Student: The target is a MiAMP1 protein from Actinomycetes, possibly one domain of it, with the sequence: MKKFVLTSVFTAAIVAGTAGAAYASQYVAYEGPGFTGRSVVIDRCGVSNIPFNGSYKWYGDGQSGRMYNQPNAEGVAHFTLASNRNAEQRTPVGWKSIFIVC

The starting design is a minibinder of 93 residues: MSEKLKEAEEYAKKFGYKSISELISKFKNSEEYDDDFVDLIKNILFVLSVIYEDDPEIQSEAEELYEMAQEVDEDTIEELEEKLKALIEKVNQ

Co-folded model of the target and the binder:
Amino acid sequence: MKKFVLTSVFTAAIVAGTAGAAYASQYVAYEGPGFTGRSVVIDRCGVSNIPFNGSYKWYGDGQSGRMYNQPNAEGVAHFTLASNRNAEQRTPVGWKSIFIVC
Amino acid sequence: MSEKLKEAEEYAKKFGYKSISELISKFKNSEEYDDDFVDLIKNILFVLSVIYEDDPEIQSEAEELYEMAQEVDEDTIEELEEKLKALIEKVNQ
Repeated sequence: MKKFVLTSVFTAAIVAGTAGAAYASQYVAYEGPGFTGRSVVIDRCGVSNIPFNGSYKWYGDGQSGRMYNQPNAEGVAHFTLASNRNAEQRTPVGWKSIFIVC
Repeated sequence: MSEKLKEAEEYAKKFGYKSISELISKFKNSEEYDDDFVDLIKNILFVLSVIYEDDPEIQSEAEELYEMAQEVDEDTIEELEEKLKALIEKVNQ
């Protein structure tokens, strides 16, 4: 039986998100794992290429994000980041582009 | 199919593992439900989505489990673990 050591960061972020403005959701791409190094914020509608894949944070605030393992949203969208929920990954991801649905 | 498997092996290396087999082994042998375990689940789901890119059933299952992983807590982590084990077994036949 494994010990449970998860943090509650996801729950608190969901509540904070409902107080926000009606702006686009945000994908924050980090150069290094654990949300370290340089970062960029992607918050515009449509296709954006993701320049860093060390870690990410997603702030869902009205718009979903479709994730691609190719640049320019080519191929199949493998996952969808929800319009009403935050997400994150502290370790590297394989996504090279995002389509933010407006 | 072997092209997508080669691509998936490259992603496993990018994630810090020697192979897909090592990635899966670390998941199966994990001793704790922590943030690293949840990220390991997400990495495996990404690898499966690459391998089975043209299989809508596997893609749908992988996306469902990835969504579960984003909301996972102490009440749901065991179900997520068991569902991923089942998906891995299903694709290995």

Where do the two meet?

Tutor: The binder's helices and loops face the target's N-terminal segment, the strands carrying Y56, H78 to T80 and N86 to Q89, and the loop from R90 to W95. All structures and binding effects here are predictions, and nothing is measured. Each trial mutates the best design so far, the template, and is compared with it.

Student: What happens in trial 1, with D39H in helix 3?

Tutor: It underperforms by a wide margin in silico. Binder D39 rests against target T91, while the histidine variant has no reliable pose. A bulkier ring without the negative charge may be a poor neighbor for target R90.

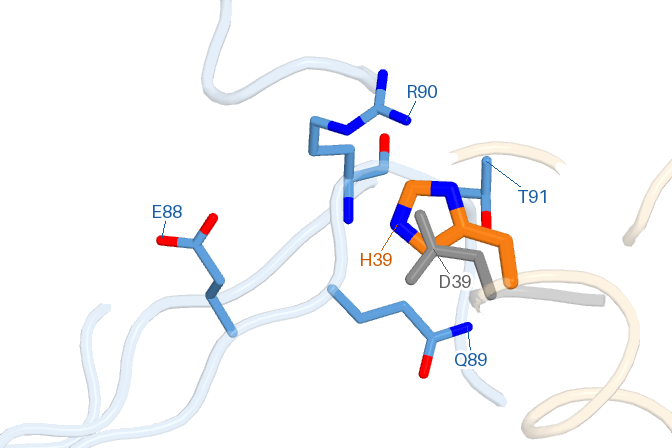
D39H is overlaid on the template's pose near target R90 and T91, with the old side chain gray, the new one orange and target residues blue. In every panel, a dashed line is a polar contact in that particular model; the text follows the consensus of the predictions, so the two can differ.

Student: Trial 2 is D36S, in the same helix.

Tutor: It performs on a par with the template in silico and is not adopted. Serine loses the salt bridge to target R90, while binder D35 gains a hydrogen bond to target S8. The bridge appears dispensable, or else is compensated.

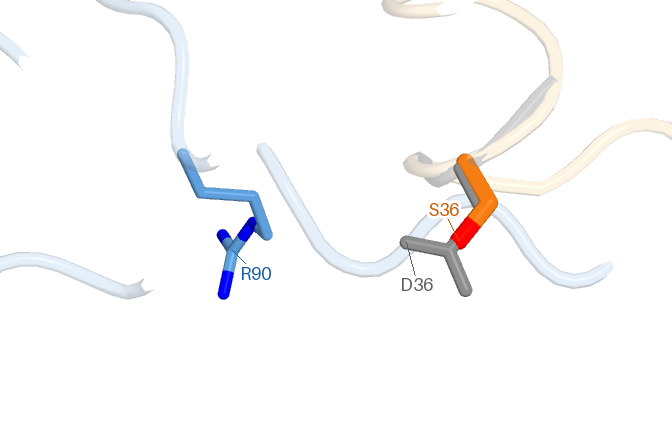
D36S is shown with target R90.

Student: How does F15M, in helix 1, fare in trial 3?

Tutor: It outperforms the starting design in silico and becomes the template. Phenylalanine lies against target P92, whereas methionine only grazes P92 and Q89. Elsewhere, binder E67 gains a salt bridge to target R85. A flexible, nonpolar chain may let the binder settle differently, but the local contacts do not explain the gain.

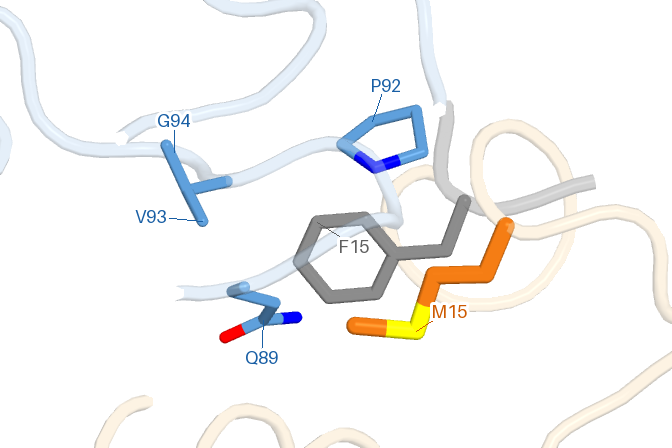
F15M is shown with target Q89 and P92.

Student: Trial 4 makes Y11Q, a turn earlier.

Tutor: In silico, it underperforms heavily. The tyrosine covers target V93 and G94, but glutamine just brushes G94. New contacts from binder D35 to target T7 and S8 apparently cannot replace that coverage in this template.

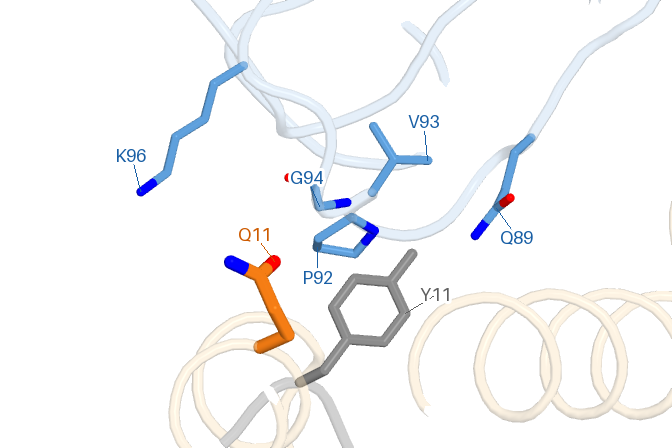
Y11Q is shown with target P92, V93 and G94.

Student: And trial 5, E32I, in the loop before helix 3?

Tutor: That underperforms badly in silico. The glutamate only skims target K2, K3 and V5, and isoleucine makes no lasting contact. Binder D35 also loses its hydrogen bond to the backbone of target T7. Losing an acid near the lysines, or reshaping the loop, could matter, though such light contacts hardly explain so large an effect.

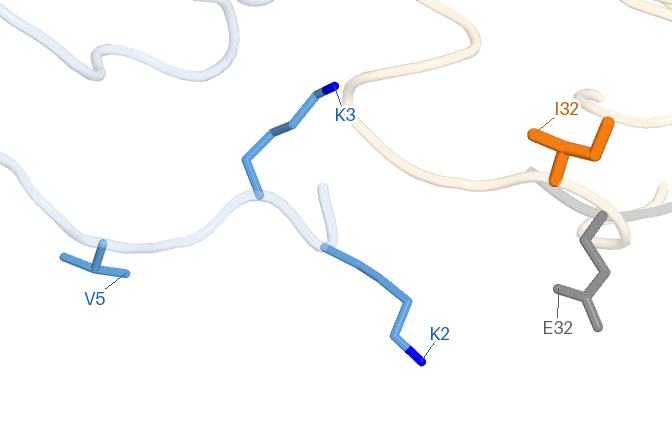
E32I is shown with target K2, K3 and V5.

Student: Trial 6 combines D35E and N43D in helix 3 with E63N in helix 4.

Tutor: The combination greatly underperforms in silico. In the template, binder D35 hydrogen-bonds to target T7, binder N43 to target Q89 and T91, and binder E63 to target T80 while leaning on F79. Such bonds depend on reach and geometry. The variant cannot be placed with confidence, and no single mutation can be blamed.

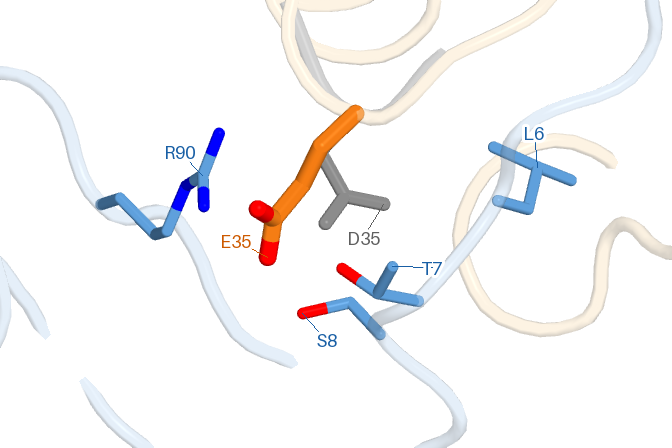
D35E is overlaid on the template's pose near target T7, S8 and R90.

Student: What about Y11P in trial 7?

Tutor: It underperforms the template severely in silico. Proline gives up the tyrosine's contact with target V93 and G94, and binder D35 loses its bond to the backbone of target T7. Lacking a backbone NH, proline may also distort helix 1.

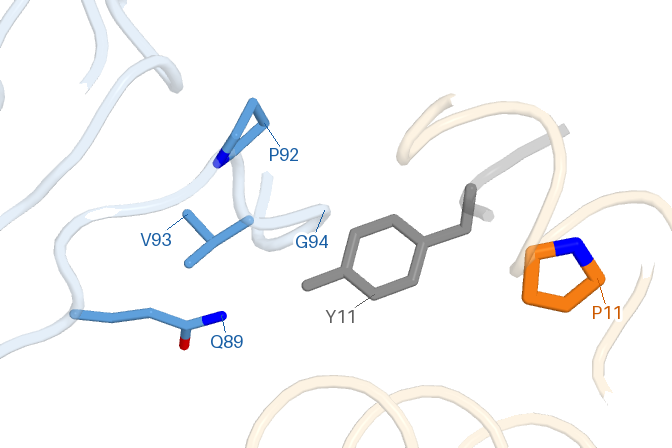
Y11P is shown with target V93 and G94.

Student: Trial 8 puts F46M into helix 3.

Tutor: This one underperforms in silico. Phenylalanine sits against target F79, V93 and W95, and methionine keeps V93 and W95 but misses F79. The flat ring probably spans this hydrophobic patch better than a slim chain does.

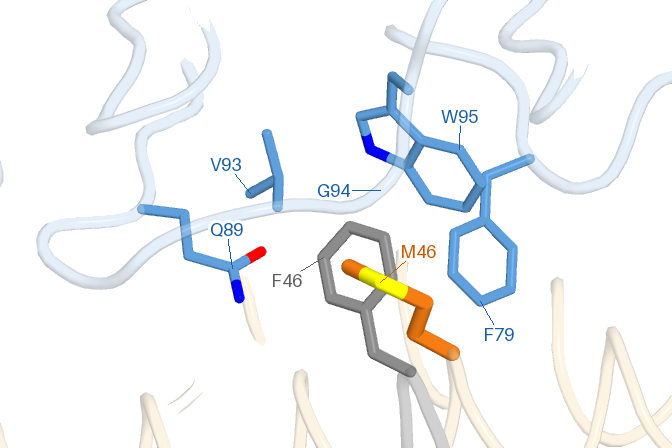
F46M is shown with target F79, V93 and W95.

Student: Trial 9 brings together Y33E, F46W and E63N.

Tutor: Together they underperform drastically in silico, leaving no credible pose. Binder Y33 normally lies against target K2 and F4 and pairs its backbone with K3 and V5. Glutamate removes that ring, tryptophan may crowd the patch around target W95, and asparagine shortens the reach toward target T80. Their effects cannot be separated.

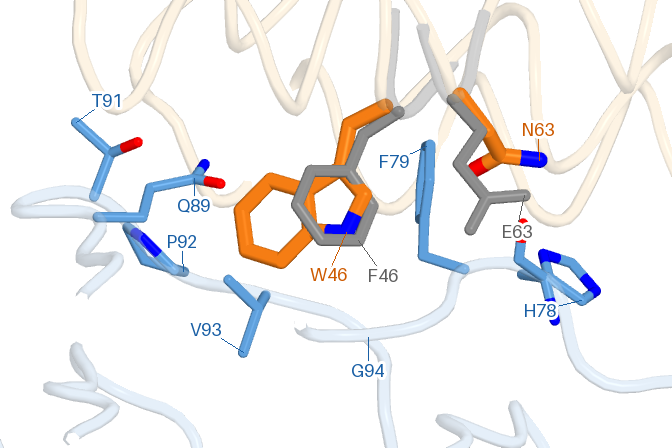
F46W and E63N are overlaid on the template's pose near target F79, V93 and G94.

Student: What does K42I, in helix 3, do in trial 10?

Tutor: It underperforms by a long way in silico. The lysine donates a hydrogen bond to the backbone of target E88, which isoleucine's side chain cannot do. The variant's pose is unresolved, suggesting that this bond helps position the helix.

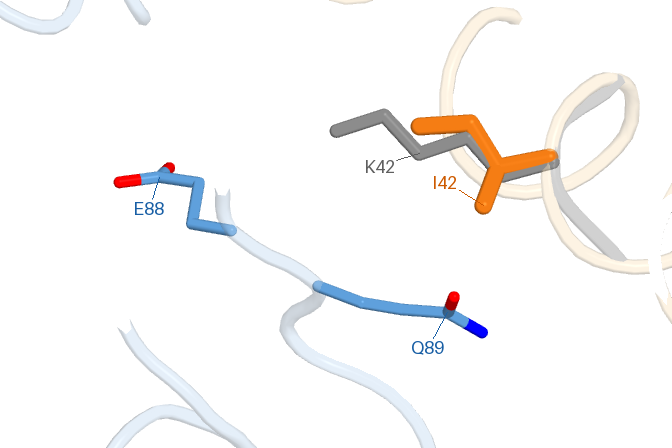
K42I is overlaid on the template's pose near target E88 and Q89.

Student: Trial 11 is D34Y, just before helix 3.

Tutor: The variant underperforms sharply in silico. Aspartate nestles against target V5, and with tyrosine no dependable complex emerges. The ring may be too large, or the aspartate may help start the helix, as it often does in such positions.

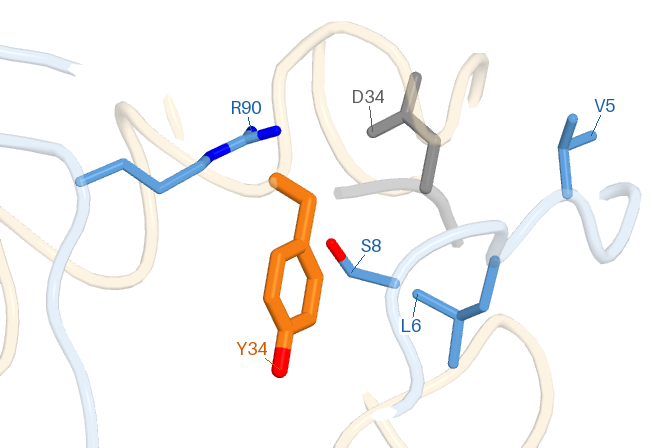
D34Y is overlaid on the template's pose near target V5 and L6.

Student: Trial 12 shortens an acid in that loop with E31D.

Tutor: It underperforms the template in silico. Either acid makes only glancing contact with target K2 and K3, and binder Q59 even gains a hydrogen bond to target H78. The contacts leave this result unexplained.

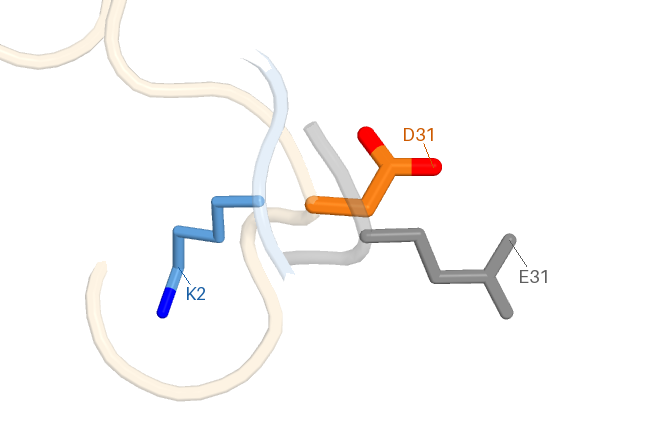
E31D is shown with target K2.

Student: How about Y66F, in helix 4, for trial 13?

Tutor: In silico, it underperforms by a large margin. The tyrosine hydrogen-bonds to target Y56 and Q89 while its ring meets F79 and W95. Phenylalanine keeps the ring contacts and adds target L81, but has no hydroxyl for those bonds. Nearby, binder E63 loses target F79 and the T80 backbone, and binder Q70 trades target Y56 for that backbone. Binder L45 gains target F79, yet extra packing seems a poor substitute for the polar network.

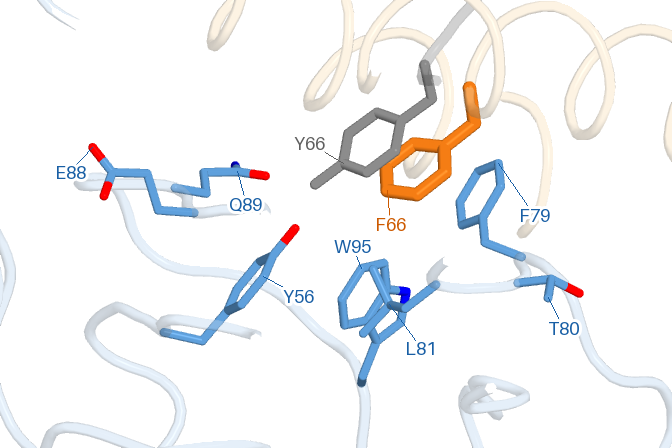
Y66F is shown with target Y56, F79, Q89 and W95.

Student: Trial 14 combines D34W, E74M and E78M.

Tutor: The trio underperforms steeply in silico and yields no trustworthy pose. In the template, binder loop residues D34 and E74 contact target V5 and F4 respectively, and binder E78 in helix 5 grazes target M1. Hydrophobic partners do not guarantee that hydrophobic replacements fit. The result for D34Y makes D34W a suspect, though it is not isolated here.

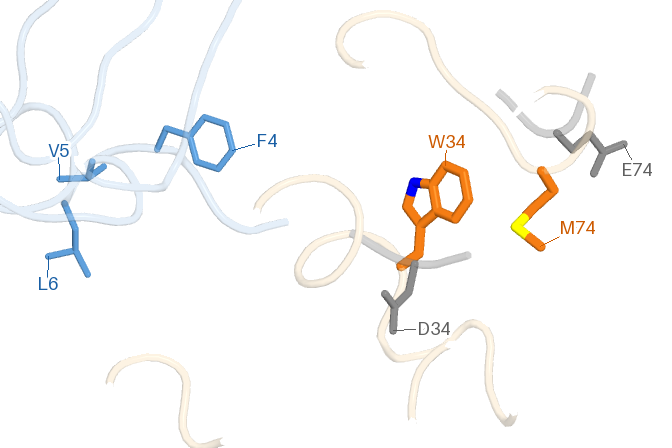
D34W and E74M are shown with target F4, V5 and L6.

Student: And Y33F, E74L and I77W in trial 15?

Tutor: This set underperforms in silico. Binder F33 keeps the tyrosine's contacts, L74 still meets target F4, and W77 in helix 5 reaches target K2 as well as F4. Binder E31 also gains backbone pairing with target K3, and binder D35 adds contacts with target T7 and S8. Nothing there explains the decline or singles out a mutation.

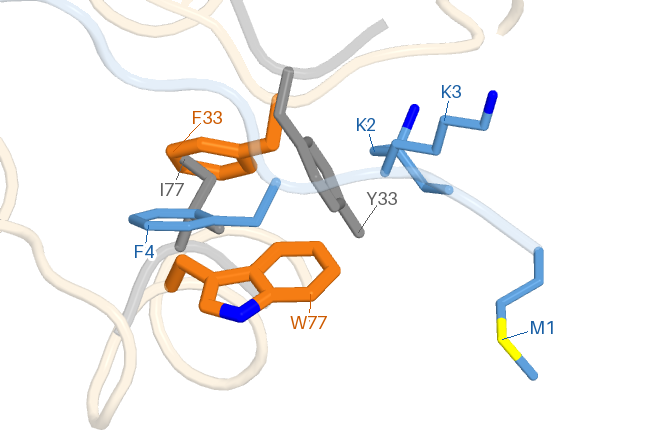
Y33F and I77W are shown with target K2, K3 and F4.

Student: Trial 16 joins N43D with Q59M and E63N in helix 4.

Tutor: The combination outperforms the template in silico, and all three mutations carry forward. Binder D43 retains the hydrogen bonds to target Q89 and T91. Where Q59 only brushes target H78, M59 lies against H78 and F79. Binder N63 keeps target F79 and the T80 backbone bond, giving up its other T80 contacts. Elsewhere, binder Y11 gains a hydrogen bond to target K96 and binder Y33 to the backbone of target L6, while binder Q70 loses its bond to target Y56.

Methionine against aromatic rings is a plausible benefit, but it is not tested alone. Since N43D and E63N also appear in trial 6, either D35E is harmful there, Q59M compensates here, or both.

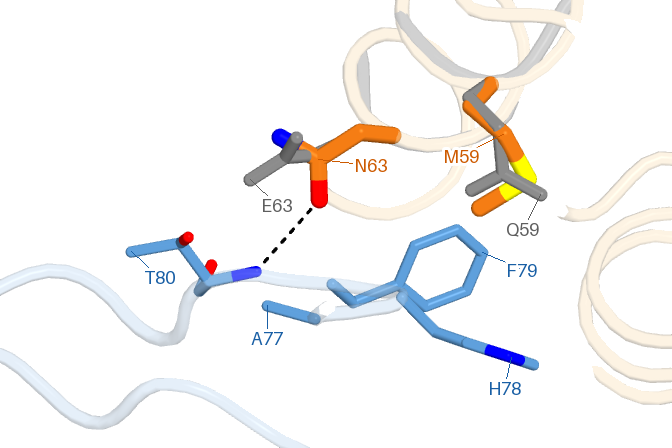
E63N and Q59M are shown with target H78, F79 and T80.

Student: Trial 17 applies Y11Q to this template.

Tutor: Here it outperforms in silico, giving a new template. The tyrosine contacts target G94 and hydrogen-bonds to its backbone and to K96. Glutamine instead bonds to the backbone of target P92, a contact missing in trial 4. The intervening mutations may seat the binder so that the amide can reach, which would explain the opposite outcomes of the same mutation.

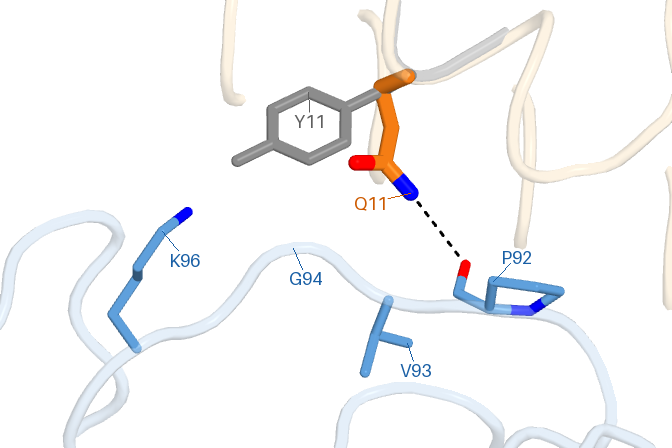
Y11Q is shown with target P92, G94 and K96.

Student: What comes of K42H in trial 18?

Tutor: It underperforms strongly in silico. Histidine stays against target Q89 but loses the bond to the E88 backbone. Binder M59 also loses target F79, although binder V38 gains target L6. Together with K42I, this suggests the position needs lysine's long reach and charged donor tip.

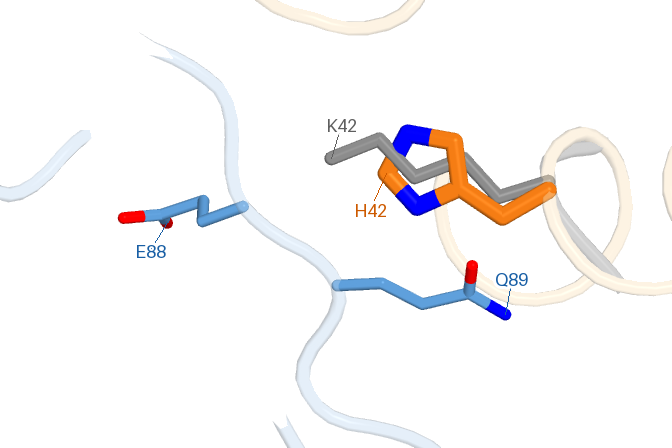
K42H is shown with target E88 and Q89.

Student: Trial 19 makes M15N.

Tutor: In silico, it greatly underperforms the template. Methionine by now rests against target P92, and the asparagine variant has no convincing pose. A short polar amide probably covers the proline ring less well than either methionine or phenylalanine.

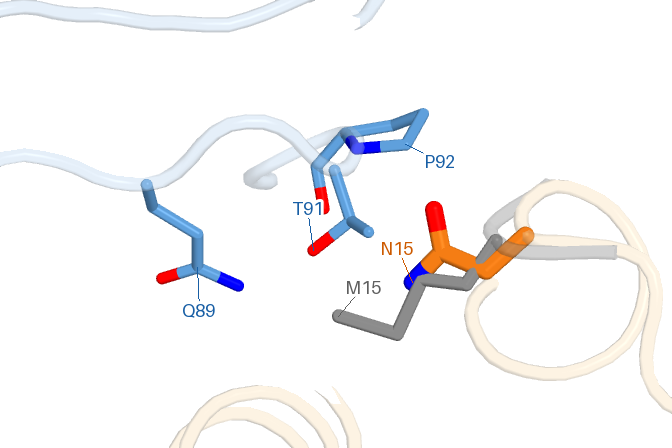
M15N is overlaid on the template's pose near target Q89, T91 and P92.

Student: Which design is best overall?

Tutor: The template from trial 17, carrying Y11Q, F15M, N43D, Q59M and E63N. It far outperforms the starting design in silico, and its interface is predicted with confidence.

Its sequence is: MSEKLKEAEEQAKKMGYKSISELISKFKNSEEYDDDFVDLIKDILFVLSVIYEDDPEIMSEANELYEMAQEVDEDTIEELEEKLKALIEKVNQ

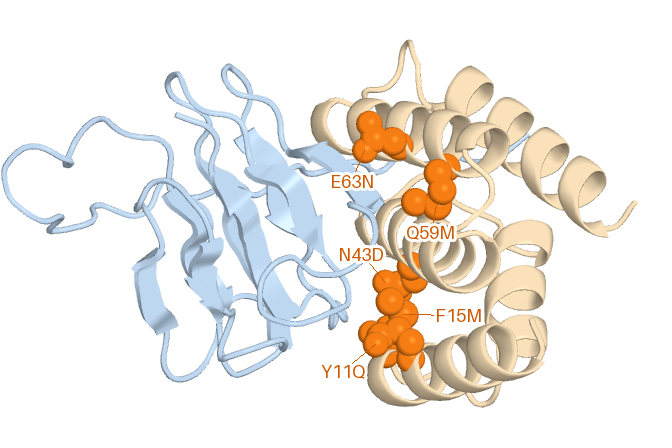
The final complex shows the target in pale blue and the binder in pale orange, with side chains that differ from the start as orange spheres.

Student: So what does this target want from a binder?

Tutor: The predictions favor hydrophobic packing held in place by well-aimed hydrogen bonds. The target's patch of F79, V93 and W95 suits phenylalanine at binder position 46 and tyrosine at 66, whose hydroxyl reaches target Y56 and Q89. Binder position 42 favors lysine for the target's E88 backbone, and 39 favors aspartate beside target R90 and T91.

Target P92 suits a flexible, nonpolar methionine at binder position 15. Glutamine at 11 is favored only with D43, M59 and N63 present, a group supported as a set, which binds to target Q89, T91 and H78 to T80 in the model. Along the target's N-terminal segment, the predictions favor leaving the binder's E31 to D35 intact, with Y33 pairing backbone to backbone.

They argue against proline at binder position 11, a short polar residue at 15, bulky rings at 34 or 39, and removing the lysine at 42 or the hydroxyl at 66. Extra hydrophobic contact alone does not assure better predicted binding, and a mutation's value can change with the template.